# Nanobody variants against a RapH N-terminal domain-containing protein

The target is a RapH N-terminal domain-containing protein from Bacillus altitudinis.

Target sequence: MASIPSPVVAIKINEWYKHIKRFNVKEAQKLREEVRKEINVMEEDEQAVLYFQLMEFRHQLMTDYVQPSKEPLEKSDYLKAIEGQGKKMSAIILF

Starting nanobody sequence: DVQLVESGGGLVQPGGSLRLSCAASESPVFVTKSAWYRQGPGEQRELVAVILITDELQYADSVKGRFTISRDNAKNMVYLLMSNLRPEDTAVYYCNRRPDRPWGQGTQVTVSS

Folding the sequences together gives this model.
């Protein structure tokens, strides 16, 4: 498969975030599904993957707010990777 | 840029199990897709299992239901759990994150009575 340019995916992540912030759950879920397909075939771009992982976490926070669960939220792969490297998250804003 | 070291291979009887490990010398800030490949005697290297950025899994038909790929991002490790091993699984196993990068030495798995 041909790779997708990372700026194209990043633009779609921006649109996904707009719907998350507005609690447009249906539209956010649609864009999340589109981004998940594209991120796996996107050209390599570390910043875009990090942005995707943060947005996955924000999406989970939105869904938990709307339909609360008593279980703790799962840490994203991004957070797990940072902990494995011993790096701090201080320069990256979750919200 | 990142060195990958495979380990965990060995000699095992048919029906046995092994867990292969892939250690990276340096973790990036992000999660990458990772894959296991194998190359049997006189054969071309073939893809065995993939774990995607989204954690979705893909397997070669010959190993579905017997092999499990997983990763531990906190330890920067990728694993291949091999169960119900068969003689045709005998190969050198390699992990790779980008197939355009140099391959490591791999780890030998031999399944023999």
């Amino acid at each position: 498969m041909a790779s997708i340019p990372s700026p194209v995916v990043a633009i779609k992540i921006n649109e996904w975030y707009k719907h998350i912030k507005r609690f447009n759950v249906k539209e956010a879920q649609k864009l999340r599904e589109e981004v998940r397909k594209e991120i796996n075939v996107m050209e390599e771009d570390e910043q875009a993957v990090l942005y995707f992982q943060l947005m996955e976490f924000r999406h989970q926070l939105m869904t938990d707010y709307v339909q609360p669960s008593k279980e703790p939220l799962e840490k994203s792969d991004y957070l797990k990777a940072i902990e494995g490297q011993g790096k701090k998250m201080s320069a990256i804003i979750l919200f | 840029d990142v060195q990958l070291v495979e380990s965990g291979g060995g000699l095992v009887q048919p029906g046995g199990s092994l867990r292969l490990s892939c250690a990276a010398s340096e973790s990036p800030v992000f999660v990458t897709k990772s894959a296991w490949y194998r190359q049997g005697p006189g054969e071309q290297r073939e893809l065995v299992a993939v774990i995607l950025i989204t954690d979705e899994l893909q397997y070669a038909d010959s190993v579905k239901g017997r092999f499990t790929i997983s990763r531990d991002n906190a330890k920067n490790m990728v694993y291949l759990l091999m169960s119900n091993l068969r003689p045709e699984d005998t190969a050198v196993y390699y992990c790779n994150r980008r197939p355009d990068r140099p391959w490591g030495q791999g780890t030998q798995v031999t399944v023999s009575s």

All structures and binding effects here are computed, and only experiments could confirm them.

## K33T

The starting nanobody is the first template, the best design so far. Its K33, in CDR1, grazes target N40. Is the K33T variant worth pursuing for binding?

No, it is predicted to bind worse. No reliable pose emerges, and so faint an original contact does little to explain the loss.

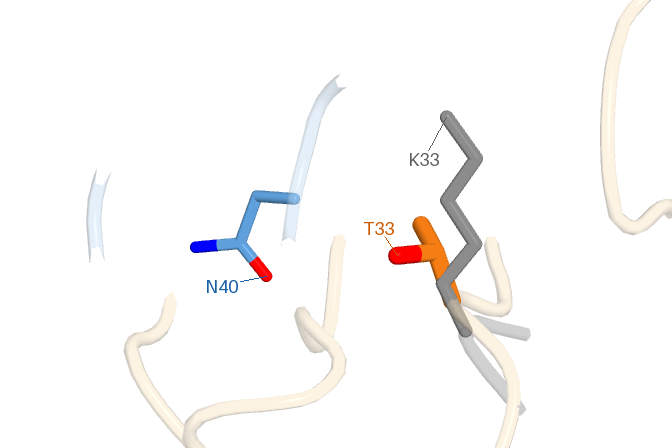
K33T beside target N40, with the old side chain gray, the new one orange and target residues blue. Each close-up shows one of several predicted models, with close polar atoms joined by dashes; the text goes by what most predictions agree on, which may be fewer bonds.

## F30K and T54W

Binder F30, in CDR1, rests on target E46. Binder T54, in CDR2, lies against target R36, N40 and F52 and hydrogen-bonds to N40. Does the variant with F30K and T54W retain less predicted affinity than the template?

Yes, it retains less, and it cannot be placed with confidence. Tryptophan may be too bulky for threonine's site, but either change could be responsible.

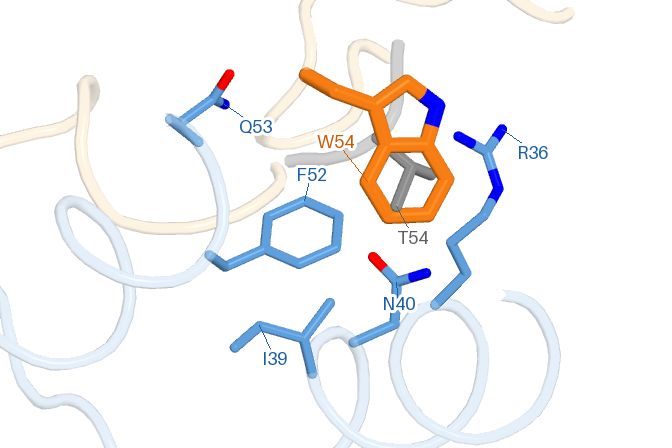
T54W with target R36, I39, N40, F52 and Q53.

## T54N and R98L

Binder T54 sits against the target helix bearing R36 and N40, while R98 in CDR3 forms a salt bridge with target E44. Would T54N with R98L be expected to raise or lower binding?

Lower it, most likely. No dependable pose results. Asparagine lacks threonine's methyl group and leucine cannot form a salt bridge, though this variant cannot separate the two effects.

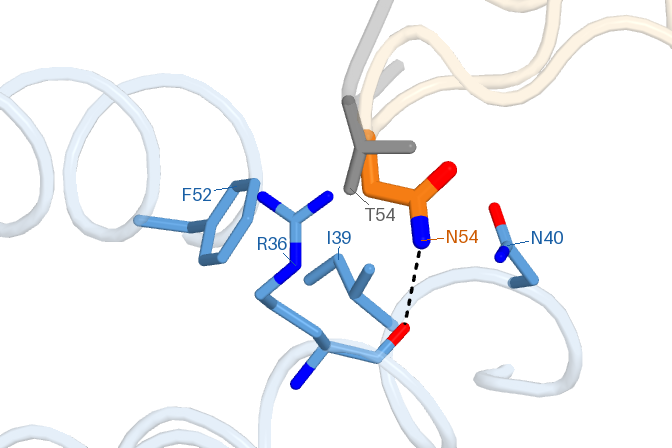
T54N with target R36, I39, N40 and F52.

## T32Y

Binder T32, in CDR1, has no lasting contact with the target. Suppose T32Y is introduced. What happens to binding?

It is predicted to improve greatly, and this variant becomes the template. Y32 lies against E44 in a target loop, and the pose shifts. Binder F30 leaves target E46 for I82 and gains a backbone hydrogen bond to Q53, while binder P28 settles against target Q85. The large ring probably reaches a surface that threonine cannot, helping to reseat CDR1.

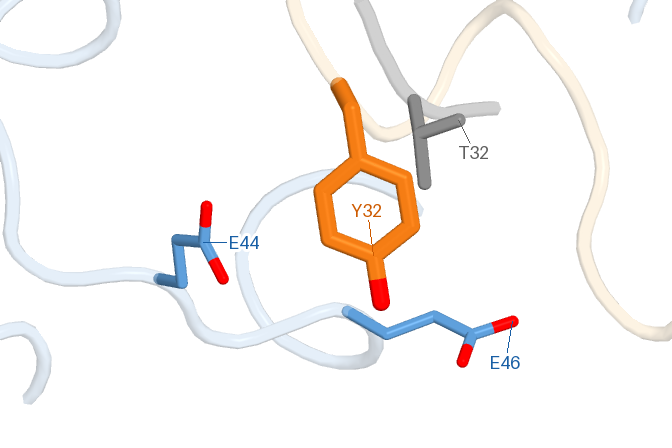
T32Y with target E44 and E46.

## P28T and R97N

Binder P28, in CDR1, leans on target Q85, and R97 in CDR3 just brushes target E44. True or false: the variant with P28T and R97N would outperform the template.

False, it is predicted to underperform. T28 hydrogen-bonds to target E46, N97 finds no steady partner, and binder V31 picks up target Y78. Binder F30, however, loses its packing against target L50 and I82 and its backbone bond to Q53. Removing the rigid proline may loosen CDR1, although R97N could also contribute.

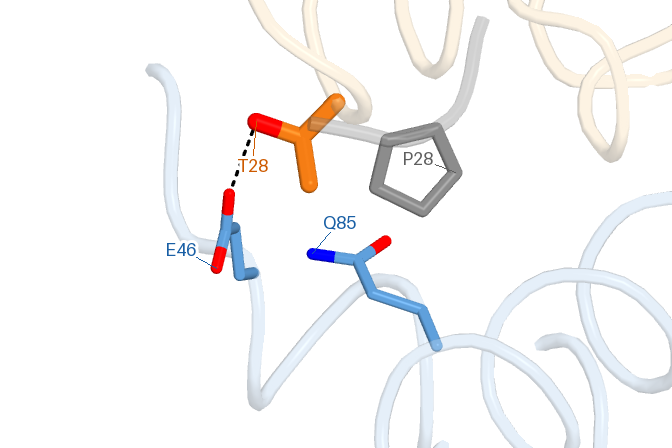
P28T with target E46 and Q85.

## D55G

Binder D55, in CDR2, makes no persistent target contact in the template. Is D55G worth pursuing?

Not for binding, which is predicted to be about unchanged, so the template keeps D55. Glycine finds no partner either. Neighboring T54 loses its backbone bond to target R36 and its packing against N40, apparently at little cost.

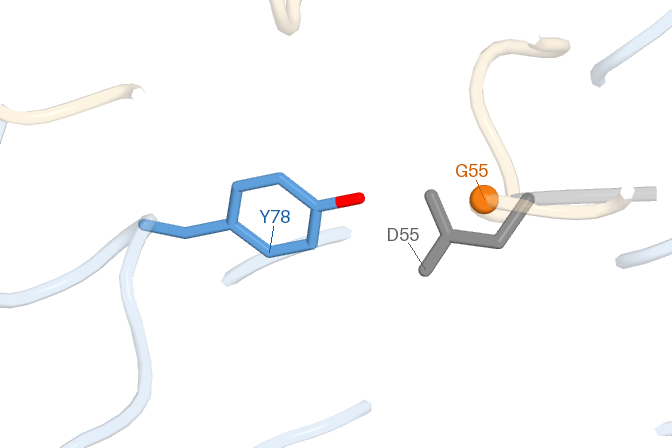
D55G with target Y78.

## I53S

Binder I53, in CDR2, nestles against target I39, V49 and F52, and its backbone hydrogen-bonds to N40. Does the I53S variant retain less affinity than the template?

Yes, it is predicted to retain far less, and it has no convincing pose. Small, polar serine probably cannot cover the hydrophobic patch that these helical target residues form.

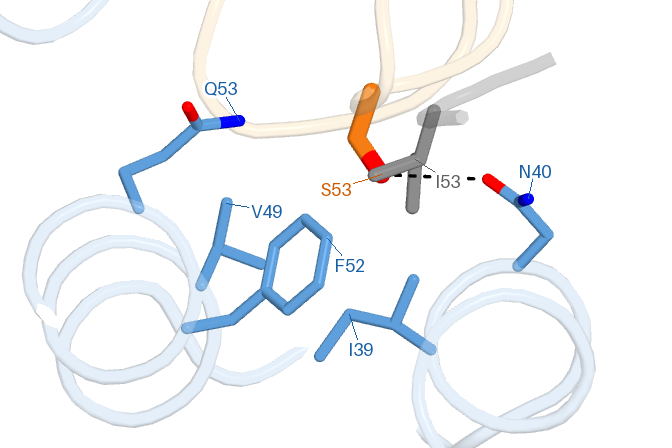
I53S with target I39, N40, V49, F52 and Q53.

## P28L and T54S

Binder P28 touches target Q85, while binder T54 contacts target R36, N40 and F52. Relative to the template, would P28L with T54S be expected to raise or lower binding?

Lower it, most likely. The pose shifts, and L28 only skims the target. S54 keeps hydrogen bonding to target N40 but no longer packs against it or F52. Binder F30 loses its backbone bond to target Q53 and contact with I82, and binder V31 leaves target E46. The missing threonine methyl, the missing proline ring or both may be responsible.

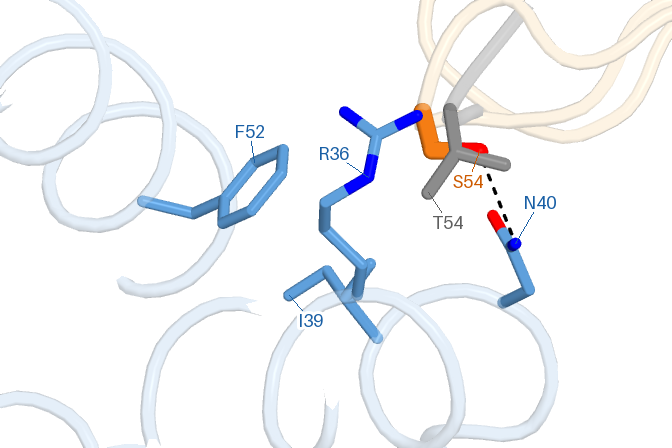
T54S with target R36, I39, N40 and F52.

## L52I

Binder L52, in CDR2, presses against target N40. Suppose L52I is introduced. What happens to binding?

It is expected to weaken. I52 still touches target N40, but binder E56 loses its hydrogen bond to that residue. Moving the side-chain branch nearer the backbone may disturb the fit around the asparagine.

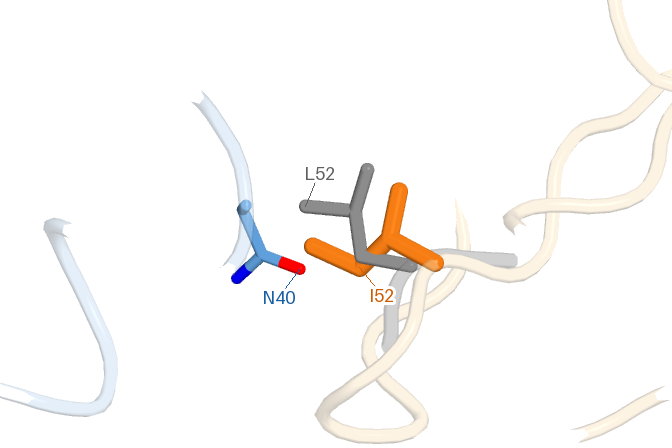
L52I with target N40.

## T54D

Binder T54 hydrogen-bonds to target R36 and N40 and packs against both, as well as F52. True or false: the T54D variant would outperform the template.

False, it is predicted to fall far short, with no trustworthy pose. Although target R36 offers an opposite charge, stripping water from a carboxylate beside F52 probably costs more than any pairing returns.

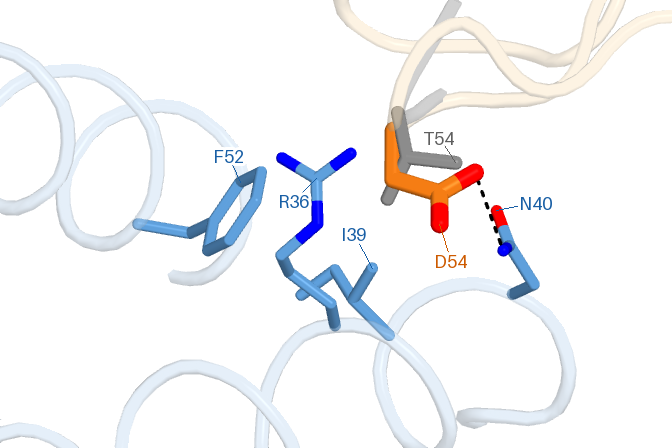
T54D with target R36, I39, N40 and F52.

## V31L

Binder V31, in CDR1, lies against target E46, V49 and L50. Is the V31L variant worth pursuing for binding?

Yes, it is predicted to bind better, and it becomes the template, with T32Y retained. L31 touches the same residues, while binder F30 gives up target L50. The longer leucine may fill this largely hydrophobic part of the helix surface more snugly.

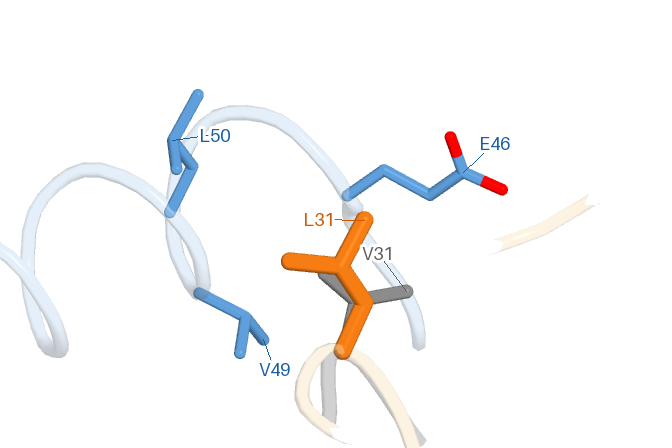
V31L with target E46, V49 and L50.

## F30Q

Binder F30 now rests on target Q53 and forms a backbone hydrogen bond with it. Does the F30Q variant retain less affinity than the template?

No, its predicted affinity is about the same, and the template stands. In a shifted pose, Q30 keeps that bond, adds one to the backbone of target K80 and touches A81. Meanwhile, binder D55 nears the like-charged target D77, and binder S27 and T54 lose bonds to target E46 and R36, respectively. Gains and losses may cancel.

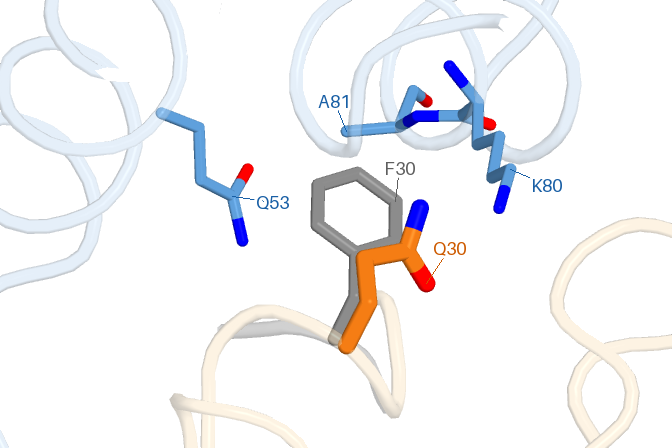
F30Q with target Q53, K80 and A81, the old binder laid onto the new pose.

## F30Q and I53D

Binder F30 contacts target Q53, and binder I53 covers target I39, V49 and F52, with backbone bonds to N40 and Q53. Would F30Q with I53D be expected to raise or lower binding?

Lower it sharply, most likely. The nanobody adopts a different pose, where Q30 has no stable contact and D53 merely grazes target I92 and F95. Since F30Q alone is about neutral, the likely cause is I53D, which would put a charge on the hydrophobic patch.

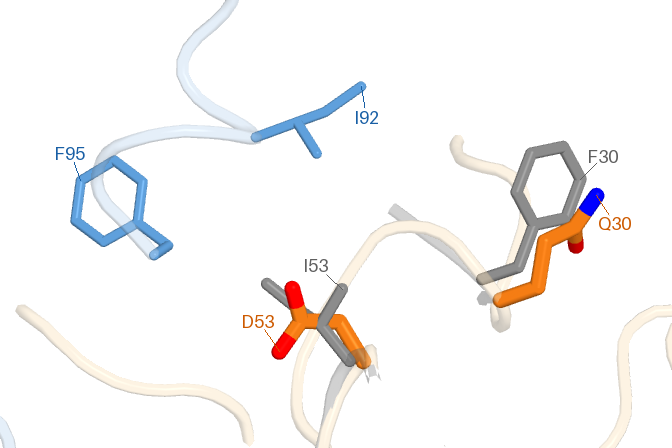
I53D and F30Q with target I92 and F95, the old binder laid onto the new pose.

## L52N and T54E

Binder L52 and T54 both touch target N40, and T54 also reaches target R36 and F52. Suppose L52N and T54E are introduced together. What happens to binding?

It is predicted to weaken greatly, leaving no reliable pose. Glutamate may suffer as aspartate does at position 54, but the loss of leucine's nonpolar surface could matter too.

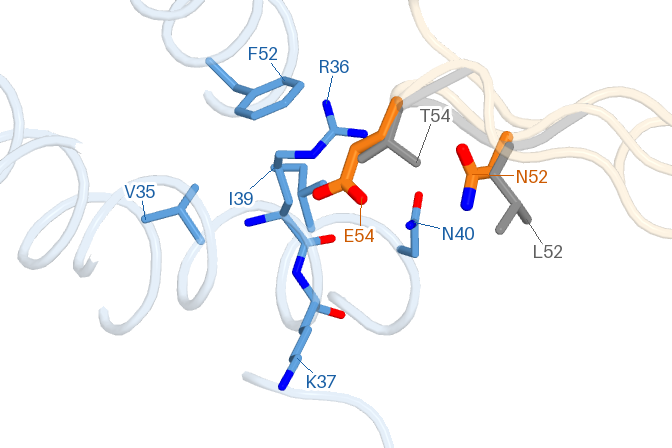
T54E and L52N with target V35, R36, K37, I39, N40 and F52, the variant laid onto the template's pose.

## R98S

Binder R98 forms a salt bridge with target E44. True or false: the R98S variant would outperform the template.

False, the two are predicted to roughly tie, so R98 stays. Serine makes no lasting contact. The bridge seems to add little, perhaps because water competes for both charges.

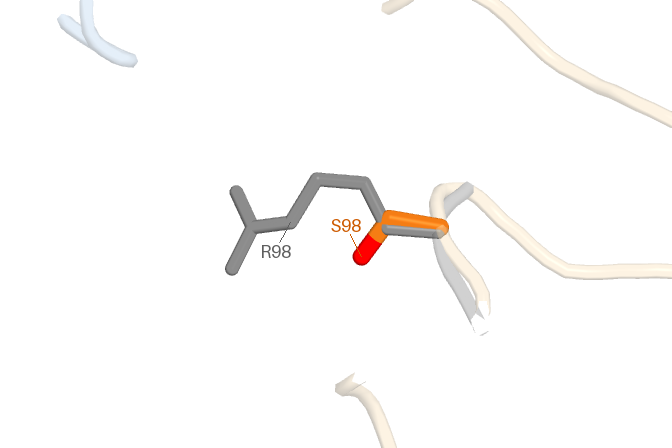
R98S, with the old binder laid onto the new pose and no target residue close enough to draw.

## F30S and S34I

In CDR1, binder F30 packs against and hydrogen-bonds to target Q53, while binder S34 has no steady target contact. Is the variant with F30S and S34I worth pursuing?

Yes, it is predicted to bind better, and both changes are kept. S30 preserves the backbone bond to target Q53, and I34 stays off the target. Binder K33 gains a hydrogen bond to the backbone of target N40. At target E44, binder R97 gains a salt bridge, R98 adds packing and R101 loses its bridge. Binder T54 also loses its backbone bond to target R36. The benefit may come indirectly from adjusted loops, and neither change can be credited alone.

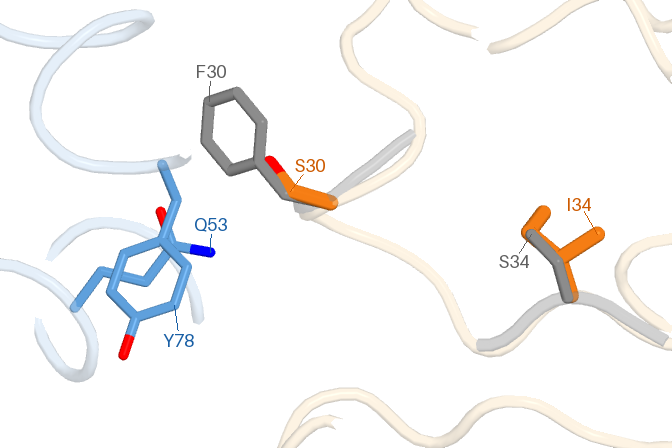
F30S and S34I with target Q53 and Y78, the old binder laid onto the new pose.

## F30S, V31L, T32Y and S34I together

The best design overall carries these four changes. It has a confidently modelled interface and is predicted to bind far better than the starting nanobody.

Final sequence: DVQLVESGGGLVQPGGSLRLSCAASESPVSLYKIAWYRQGPGEQRELVAVILITDELQYADSVKGRFTISRDNAKNMVYLLMSNLRPEDTAVYYCNRRPDRPWGQGTQVTVSS

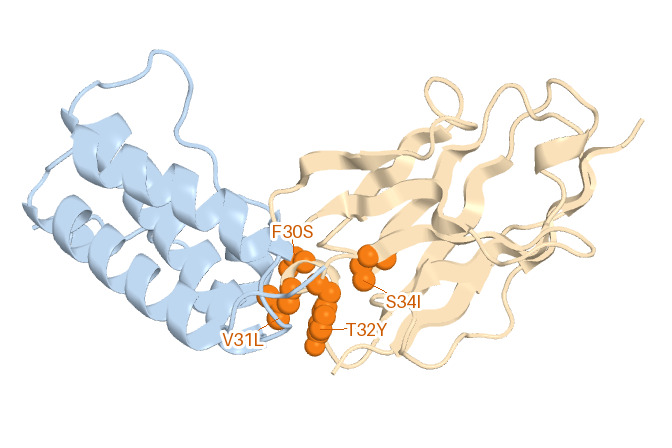
The whole final complex, with the target pale blue, the binder pale orange and side chains that differ from the start as orange spheres.

## What does this target want from a binder?

The predictions favor a hydrophobic isoleucine at binder position 53, covering target I39, V49 and F52. Around target N40, they favor binder L52 for packing, E56 for a hydrogen bond, and T54, whose compact side chain supplies both.

In CDR1, they favor leucine at 31 against target E46, V49 and L50, and tyrosine at 32 against target E44 and E46, with a hydrogen bond to the latter. Binder position 30 bonds to target Q53 through the backbone and needs no aromatic ring. Binder R97 and R98 pair with target E44, though the R98 bridge appears dispensable where tested alone.

The predictions most strongly disfavor small polar or acidic residues at binder position 53 and acidic ones at 54. They also argue against K33T and even the conservative L52I, and for caution at binder P28, whose replacements fare worse but only appear alongside other changes.